How can a small helical protein cover a patch of leucines and aromatic rings while also accommodating the charged side chains around it? That was the problem posed by this site on an HTH araC/xylS-type domain-containing protein from Hyphomicrobiales. Every structure and outcome here was computed, and none has been tested by experiment.

The target sequence was: MRLVDQLLLAAFRTSTGLAPFQWLPHRRVEAATDLLRQPRHSLREIALACGFFDQSHVTKVFTRIVGTSPGAWQCNLDE

The starting design, a 79-residue minibinder with three helices, was: SLLESAEARRARYREIRRKLLRNHSRVVREAIARGEPREEIAESVERFHSGVFKSVAEDEPMVRIMREVKRVLMEILAA

The two are predicted to dock like this:
């Protein structure tokens, strides 16, 4: 990999806080939170719409990034 | 991102855009100053800015930002 390729990767991390491969799961969780604010969606529907494999997958990734399960998070919304 | 409003999210992406423009422009300008061939720098920019989010939807804010940053970097290389 050329020096410029390495420097672009490092600068991306400096600019965004994440390497490119880390950005996608964070963005998918962000999209899931938007849909969870709307009570008309099941978690299975949210998983598929946001690009997760299934309900277990979105639960696992969401909990790792957010710190609580999607269901718990949804129940504690202060809106 | 957990409790982030839509307005706060837009502000965060504006800041990401500003930092990416600044930091990737610096990488390219410094590579030019080191005497790296402009064609090789352009190949690195193309791999990074067109390849990293290739499978992500075109309306995603990060994809739009990456496309804009690529355009600016190619203008620097053409100057």
């Amino acid at each position: 990999m050329r020096l410029v390729d390495q420097l672009l990767l490092a600068a991306f991390r400096t600019s965004t806080g994440l390497a490119p491969f880390q950005w996608l799961p964070h963005r998918r969780v962000e999209a899931a939170t938007d849909l969870l604010r709307q009570p008309r969606h099941s978690l299975r529907e949210i998983a598929l719409a946001c690009g997760f494999f299934d309900q277990s997958h979105v639960t696992k990734v969401f909990t790792r990034i957010v710190g609580t399960s999607p269901g718990a998070w949804q129940c504690n919304l202060d809106e | 991102s957990l409790l982030e409003s839509a307005e706060a999210r837009r502000a965060r992406y504006r800041e990401i855009r500003r930092k990416l423009l600044r930091n990737h422009s610096r990488v390219v300008r410094e590579a030019i100053a080191r005497g790296e061939p402009r064609e090789e720098i352009a190949e690195s920019v193309e791999r990074f800015h067109s390849g990293v989010f290739k499978s992500v939807a075109e309306d995603e804010p990060m994809v739009r930002i990456m496309r804009e940053v690529k355009r600016v970097l190619m203008e620097i290389l053409a100057a």

Each mutant was made from the best design so far, the parent, and compared with it. The first, R47N/M62V, ranked level with the starting design. Binder Arg47 had formed a salt bridge with target Asp5 while sitting near target Arg2, so asparagine removed an attraction and a repulsion together, perhaps an even trade. Valine at binder position 62 still reached target Trp23.

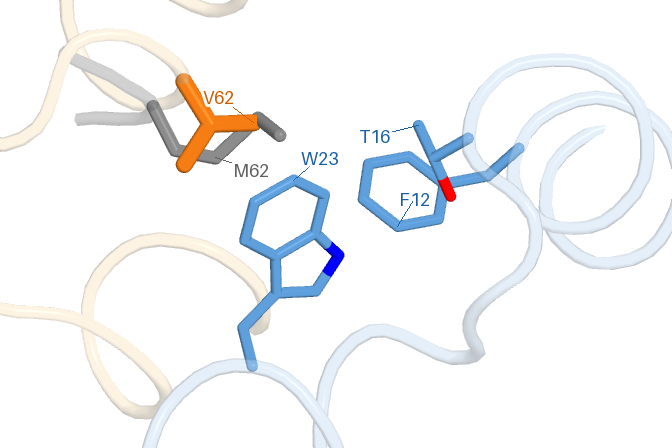
M62V is shown beside target Phe12, Thr16 and Trp23, with the old side chain gray, the new one orange and target residues blue. The close-ups each come from a single predicted structure, whose polar contacts are dashed; the discussion ignores those that don't recur across predictions.

L2E/R9L also left predicted affinity about the same. On the binder's first helix, Leu2 gave up target Arg37 and Val66, and Arg9 lost its salt bridges to target Glu30 and Asp34. The binder shifted, settling its new leucine against target Leu48, Phe53 and Asp54, which may have compensated.

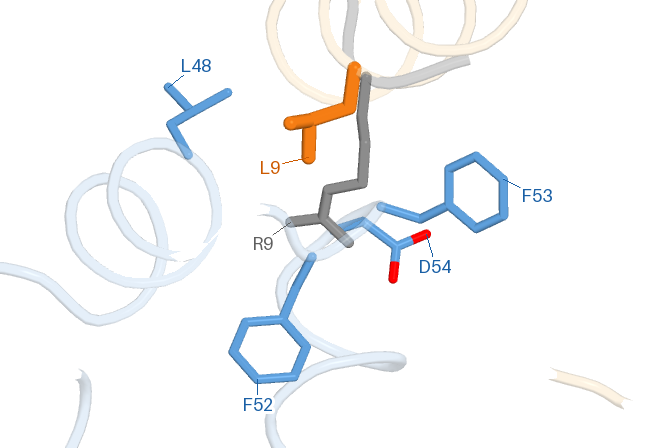
R9L is shown with target Leu48, Phe52, Phe53 and Asp54, the old binder overlaid on the new pose.

L2P/S44A was expected neither to help nor to hurt. Proline let go of the target near the binder's N-terminus. On the second helix, alanine stayed against target Val4 but lacked the hydroxyl that had bonded to target Asp5, so that hydrogen bond appeared dispensable.

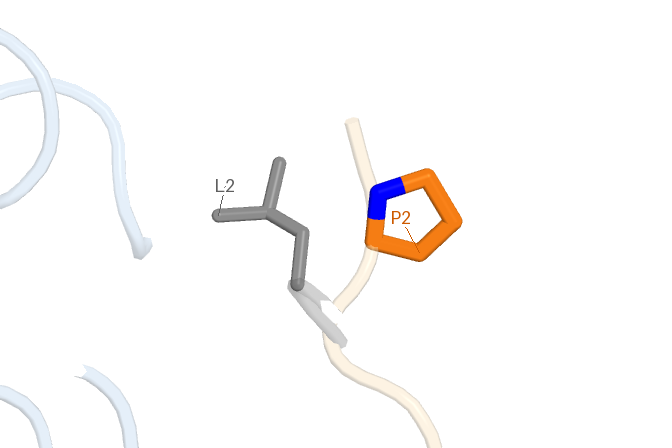
L2P is shown with the old binder overlaid on the new pose and no target residue close enough to draw.

F48W/E60D performed like the parent in silico, and both edits preserved the local chemistry. Tryptophan lay among target Leu8, Leu9, Phe12 and Pro20, just as binder Phe48 had, and the shorter aspartate still paired with target Arg27.

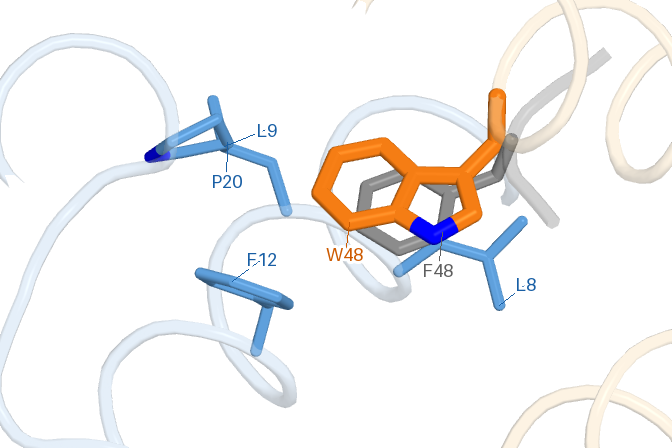
F48W is shown among target Leu8, Leu9, Phe12 and Pro20.

K19Q/V27I/S44W/V45N was predicted to impair binding severely. In the parent, binder Lys19 met target Ser15, Val27 covered target Leu7 and Leu8, Ser44 sat against target Val4 and Asp5, and Val45 grazed target Leu8. The mutant could not be placed reliably, leaving no new contacts to interpret. A bulky tryptophan or a polar asparagine may have disrupted the fit, but no single edit could be blamed.

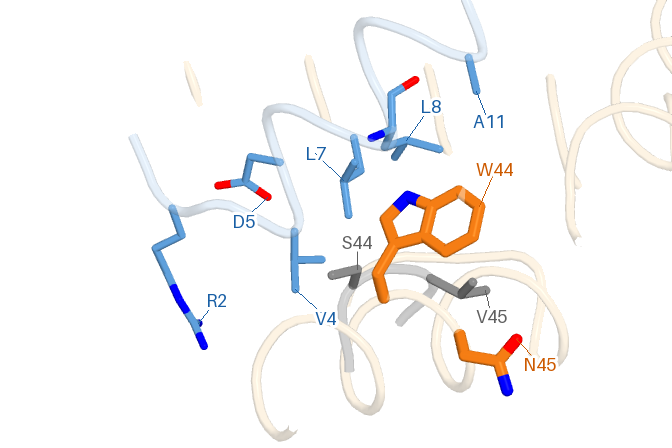
S44W and V45N are shown with target Arg2, Val4, Asp5, Leu7, Leu8 and Ala11.

With H24M/M62F, the ranking hardly moved. Methionine kept binder His24's contact with target Leu8 but lost the hydrogen bond to its backbone. On the third helix, the new phenylalanine reached target Phe12 as well as Trp23, while binder Phe53 withdrew from both, as though one ring had stood in for another.

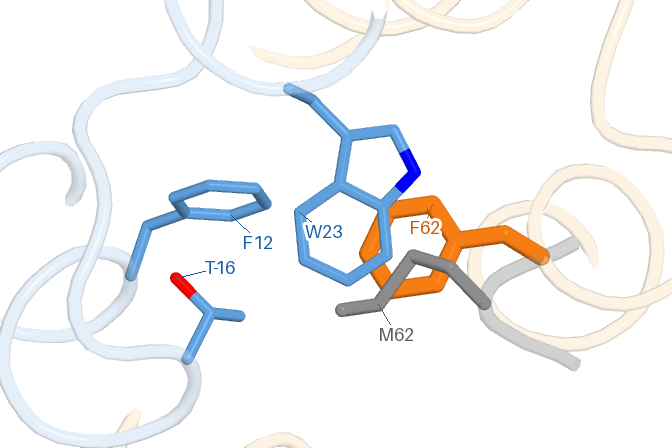
M62F is shown beside target Phe12, Thr16 and Trp23.

Predicted affinity was far lower for F48R/F53P. The binder's two phenylalanines had together covered target Leu8, Leu9, Phe12, Pro20 and Trp23. Of these, arginine retained only Leu8, adding a salt bridge to target Asp5, while proline made no lasting contact and the pose shifted. Uncovering the hydrophobic patch probably cost more than the salt bridge returned, and proline may also have distorted the second helix.

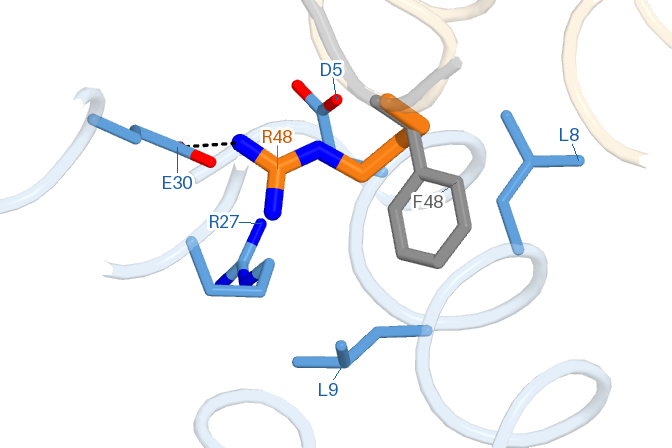
F48R is shown with target Asp5, Leu8, Leu9, Arg27 and Glu30, the old binder overlaid on the new pose.

E4K/R9W/F48V/M66N underperformed the parent in silico. Valine at binder position 48 reached target Leu8 and Leu9 but not Phe12 or Pro20, and Asn66 only brushed the target Phe12 ring on which methionine had rested. In a shifted pose, binder Lys4 had no steady partner, and position 9 exchanged its salt bridges for contacts with target Trp23 and Ala49. Thinner cover over Phe12 was a plausible cause, though it was not isolated.

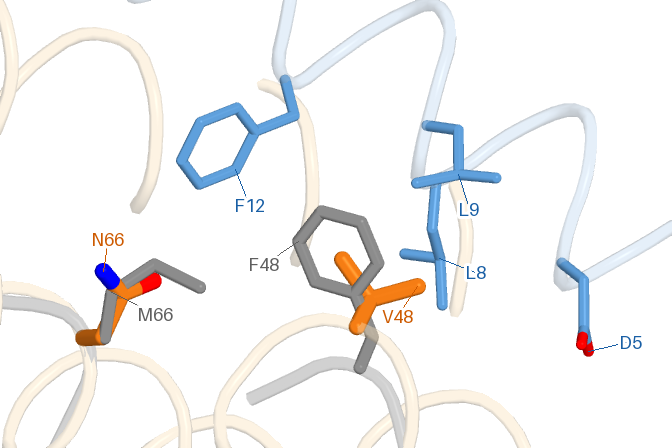
F48V and M66N are shown with target Asp5, Leu8, Leu9 and Phe12, the old binder overlaid on the new pose.

L3D/R47T made no appreciable difference to predicted binding. Binder Leu3 had only skimmed target Arg37, so there was little to lose. Threonine at 47, like asparagine earlier, gave up both the pairing with target Asp5 and the unfavorable approach to target Arg2.

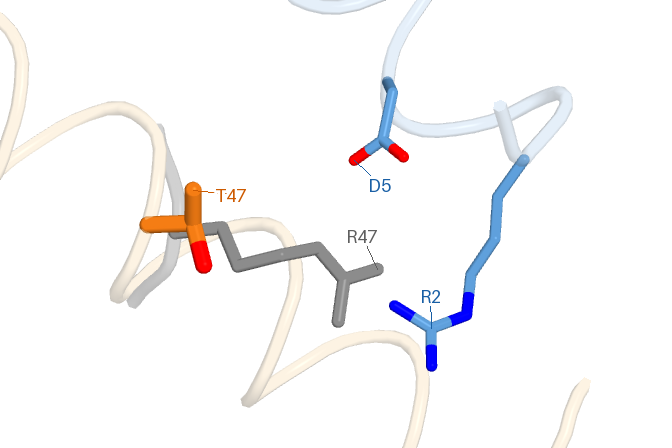
R47T is shown beside target Arg2 and Asp5.

V56E/E60G ranked alongside the parent. Binder Val56 had been at the edge of contact with target Leu24, and glutamate found no partner there. Glycine removed binder Glu60's salt bridge to target Arg27, which suggested that this pair contributed little.

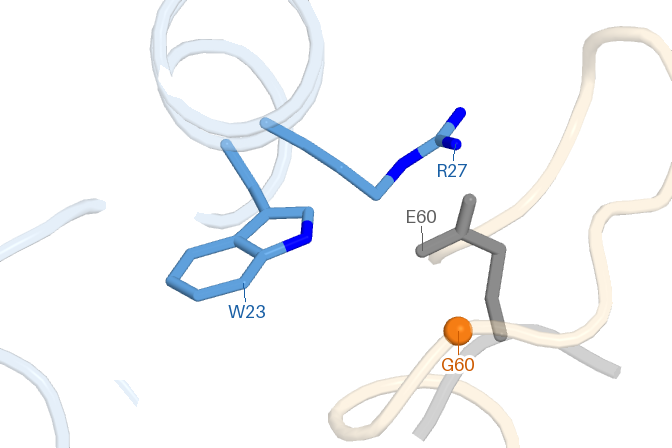
E60G is shown beside target Trp23 and Arg27.

For L2D/L3A, predicted affinity was essentially unchanged. Neither replacement held the target, where the binder's leucines had lain by target Arg37 and Val66. The tip of the first helix did not seem to be an anchor.

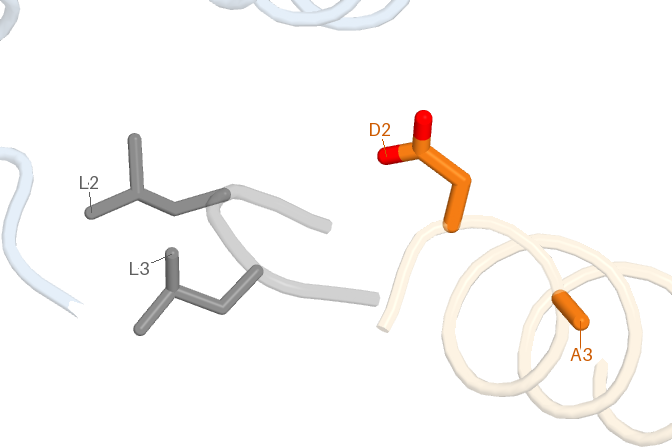
L2D and L3A are shown with the old binder overlaid on the new pose and no target residue within drawing range.

L2I/E43L came out even in silico. Isoleucine nestled against target Val29, Ile65 and Val66, while leucine ended binder Glu43's salt bridge with target Arg2. The effects may have cancelled, or both may have been small. The starting design remained the parent.

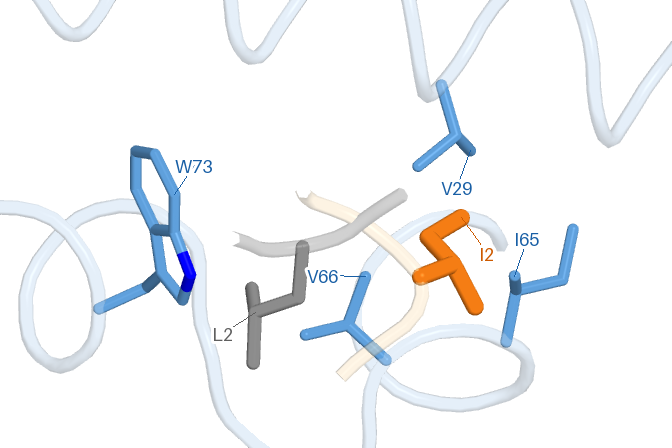
L2I is shown with target Val29, Ile65, Val66 and Trp73.

R14E/V56I was predicted to improve binding and became the new parent. Where binder Val56 had grazed target Leu24, isoleucine, larger by one carbon, rested against target Trp23. Binder Leu20 also gained target Thr16, although binder Phe53 lost target Phe12. Better cover of the tryptophan was an attractive explanation. Position 14 had no stable target contact before or after, but its charge reversal could have contributed indirectly.

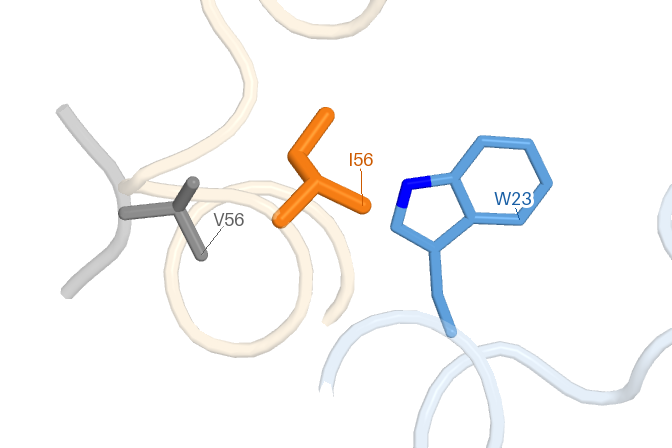
V56I is shown with target Trp23, the old binder overlaid on the new pose.

L2Y/L20Y was expected to hurt and was not kept. Binder Leu20 had fitted against target Phe12, Ser15 and Thr16. Tyrosine kept Phe12 and made a backbone hydrogen bond with Ser15 but lost Thr16, and binder Met66 came away from target Phe12. The larger ring may have suited this space less well, although Tyr2, in only glancing contact with target Arg37 and Trp73, could not be ruled out.

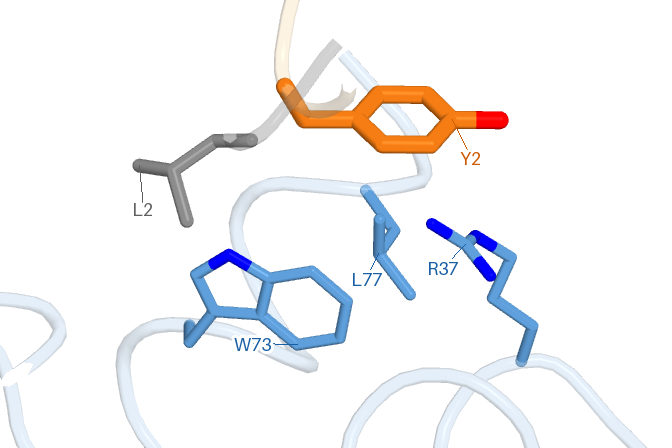
L2Y is shown with target Arg37, Trp73 and Leu77, the old binder overlaid on the new pose.

S55A/L73A outperformed the parent in silico, and both edits were carried forward. Binder position 55 leaned on target Pro20 before and after, and position 73 stayed clear of the target, so the contacts did not explain the gain. Possibly alanine at 55 stabilized the helix or offered proline a less polar neighbor.

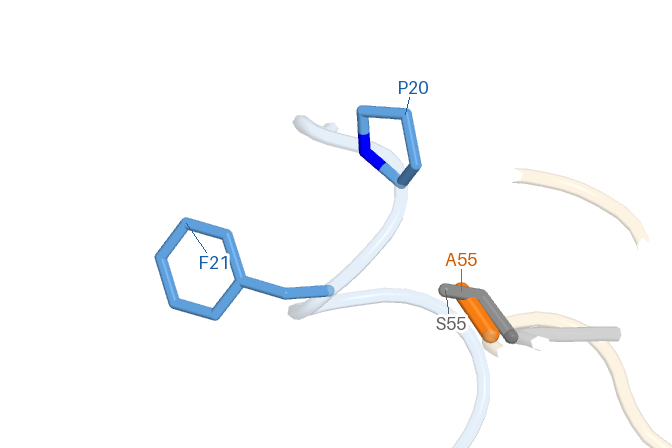
S55A is shown beside target Pro20 and Phe21.

L3E/S5L/H49F/P61R ranked higher and took over as the parent. Binder Leu3 lost its contact with target Arg37, and none of the new side chains engaged the target steadily. Elsewhere, binder Asn23 gained target Ala11, and binder His24 traded a hydrogen bond to the backbone of target Phe12 for packing against that residue. The benefit may have come through the binder's own fold, but its source was unresolved.

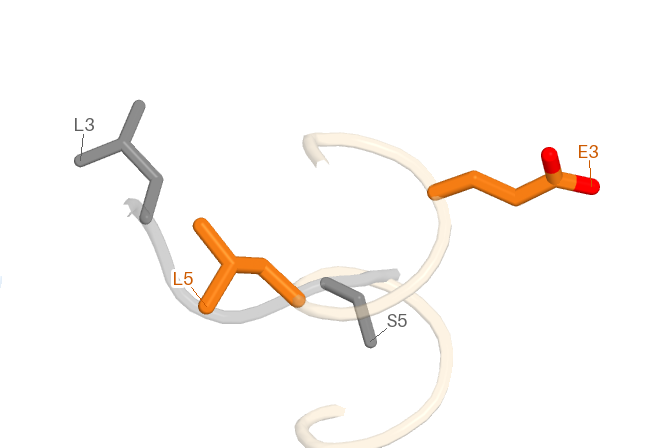
L3E and S5L are shown with the old binder overlaid on the new pose and no target residue near enough to include.

S25T/G51K was predicted to leave binding much as it was, and the parent stayed. Neither binder position, on the first and second helices respectively, had a lasting target contact with either side chain.

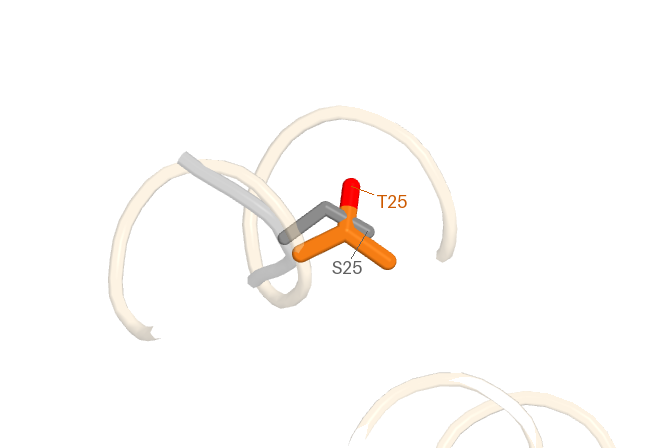
S25T is shown with no target residue close enough to draw.

S25T/A33E likewise tied with the parent in the ranking and was set aside. Both of these first-helix positions stayed off the interface, where the added carboxylate had no target partner.

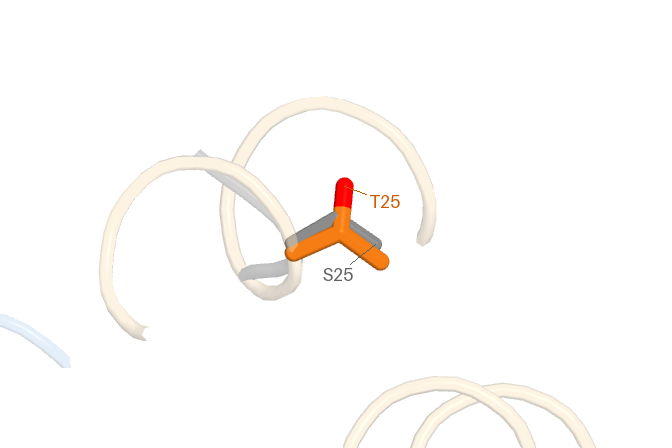
S25T is shown in this mutant, again without any target residue in drawing range.

The best design overall therefore carried L3E/S5L/R14E/H49F/S55A/V56I/P61R/L73A. It ranked far higher than the start, and its interface was predicted with confidence.

Its sequence was: SLEELAEARRARYEEIRRKLLRNHSRVVREAIARGEPREEIAESVERFFSGVFKAIAEDERMVRIMREVKRVAMEILAA

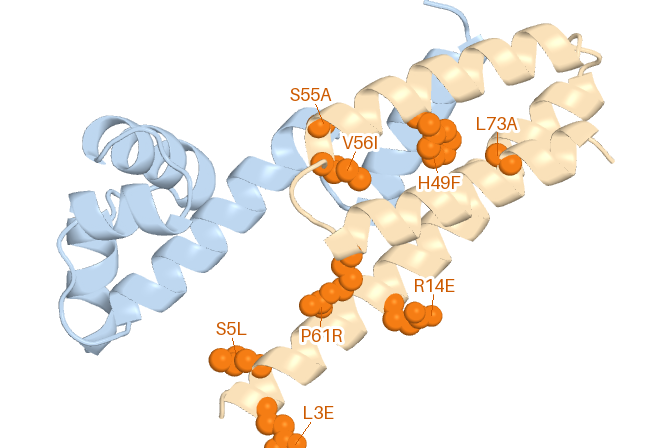
The whole final complex is shown with the target pale blue, the binder pale orange and side chains that differ from the start as orange spheres.

What, then, did this target want? The predictions favored hydrophobic cover over target Leu8, Leu9, Phe12, Pro20 and Trp23. Binder position 48 suited a large aromatic, either phenylalanine or tryptophan. Around it, the best design used Leu20 and Met66 on target Phe12, Val27 on target Leu7 and Leu8, Val52 and Ala55 on target Pro20, and Tyr13, Ile16 and Ile56 on target Trp23. Position 62 accepted methionine, valine or phenylalanine. Ala55 and Ile56 each arrived with another edit, so their individual value remained an inference.

At the rim, binder Lys19 and Asn23 hydrogen-bonded to target Ser15, while the salt bridges from binder positions 9, 43, 47 and 60 appeared individually expendable. The predictions disfavored mutants that put a small or charged residue at 48, proline at 53, asparagine at 45 or 66, or a bulky ring at 20 or 44. Each was tried only in combination, but together they argued for keeping the binder's nonpolar face closely fitted and its helices intact.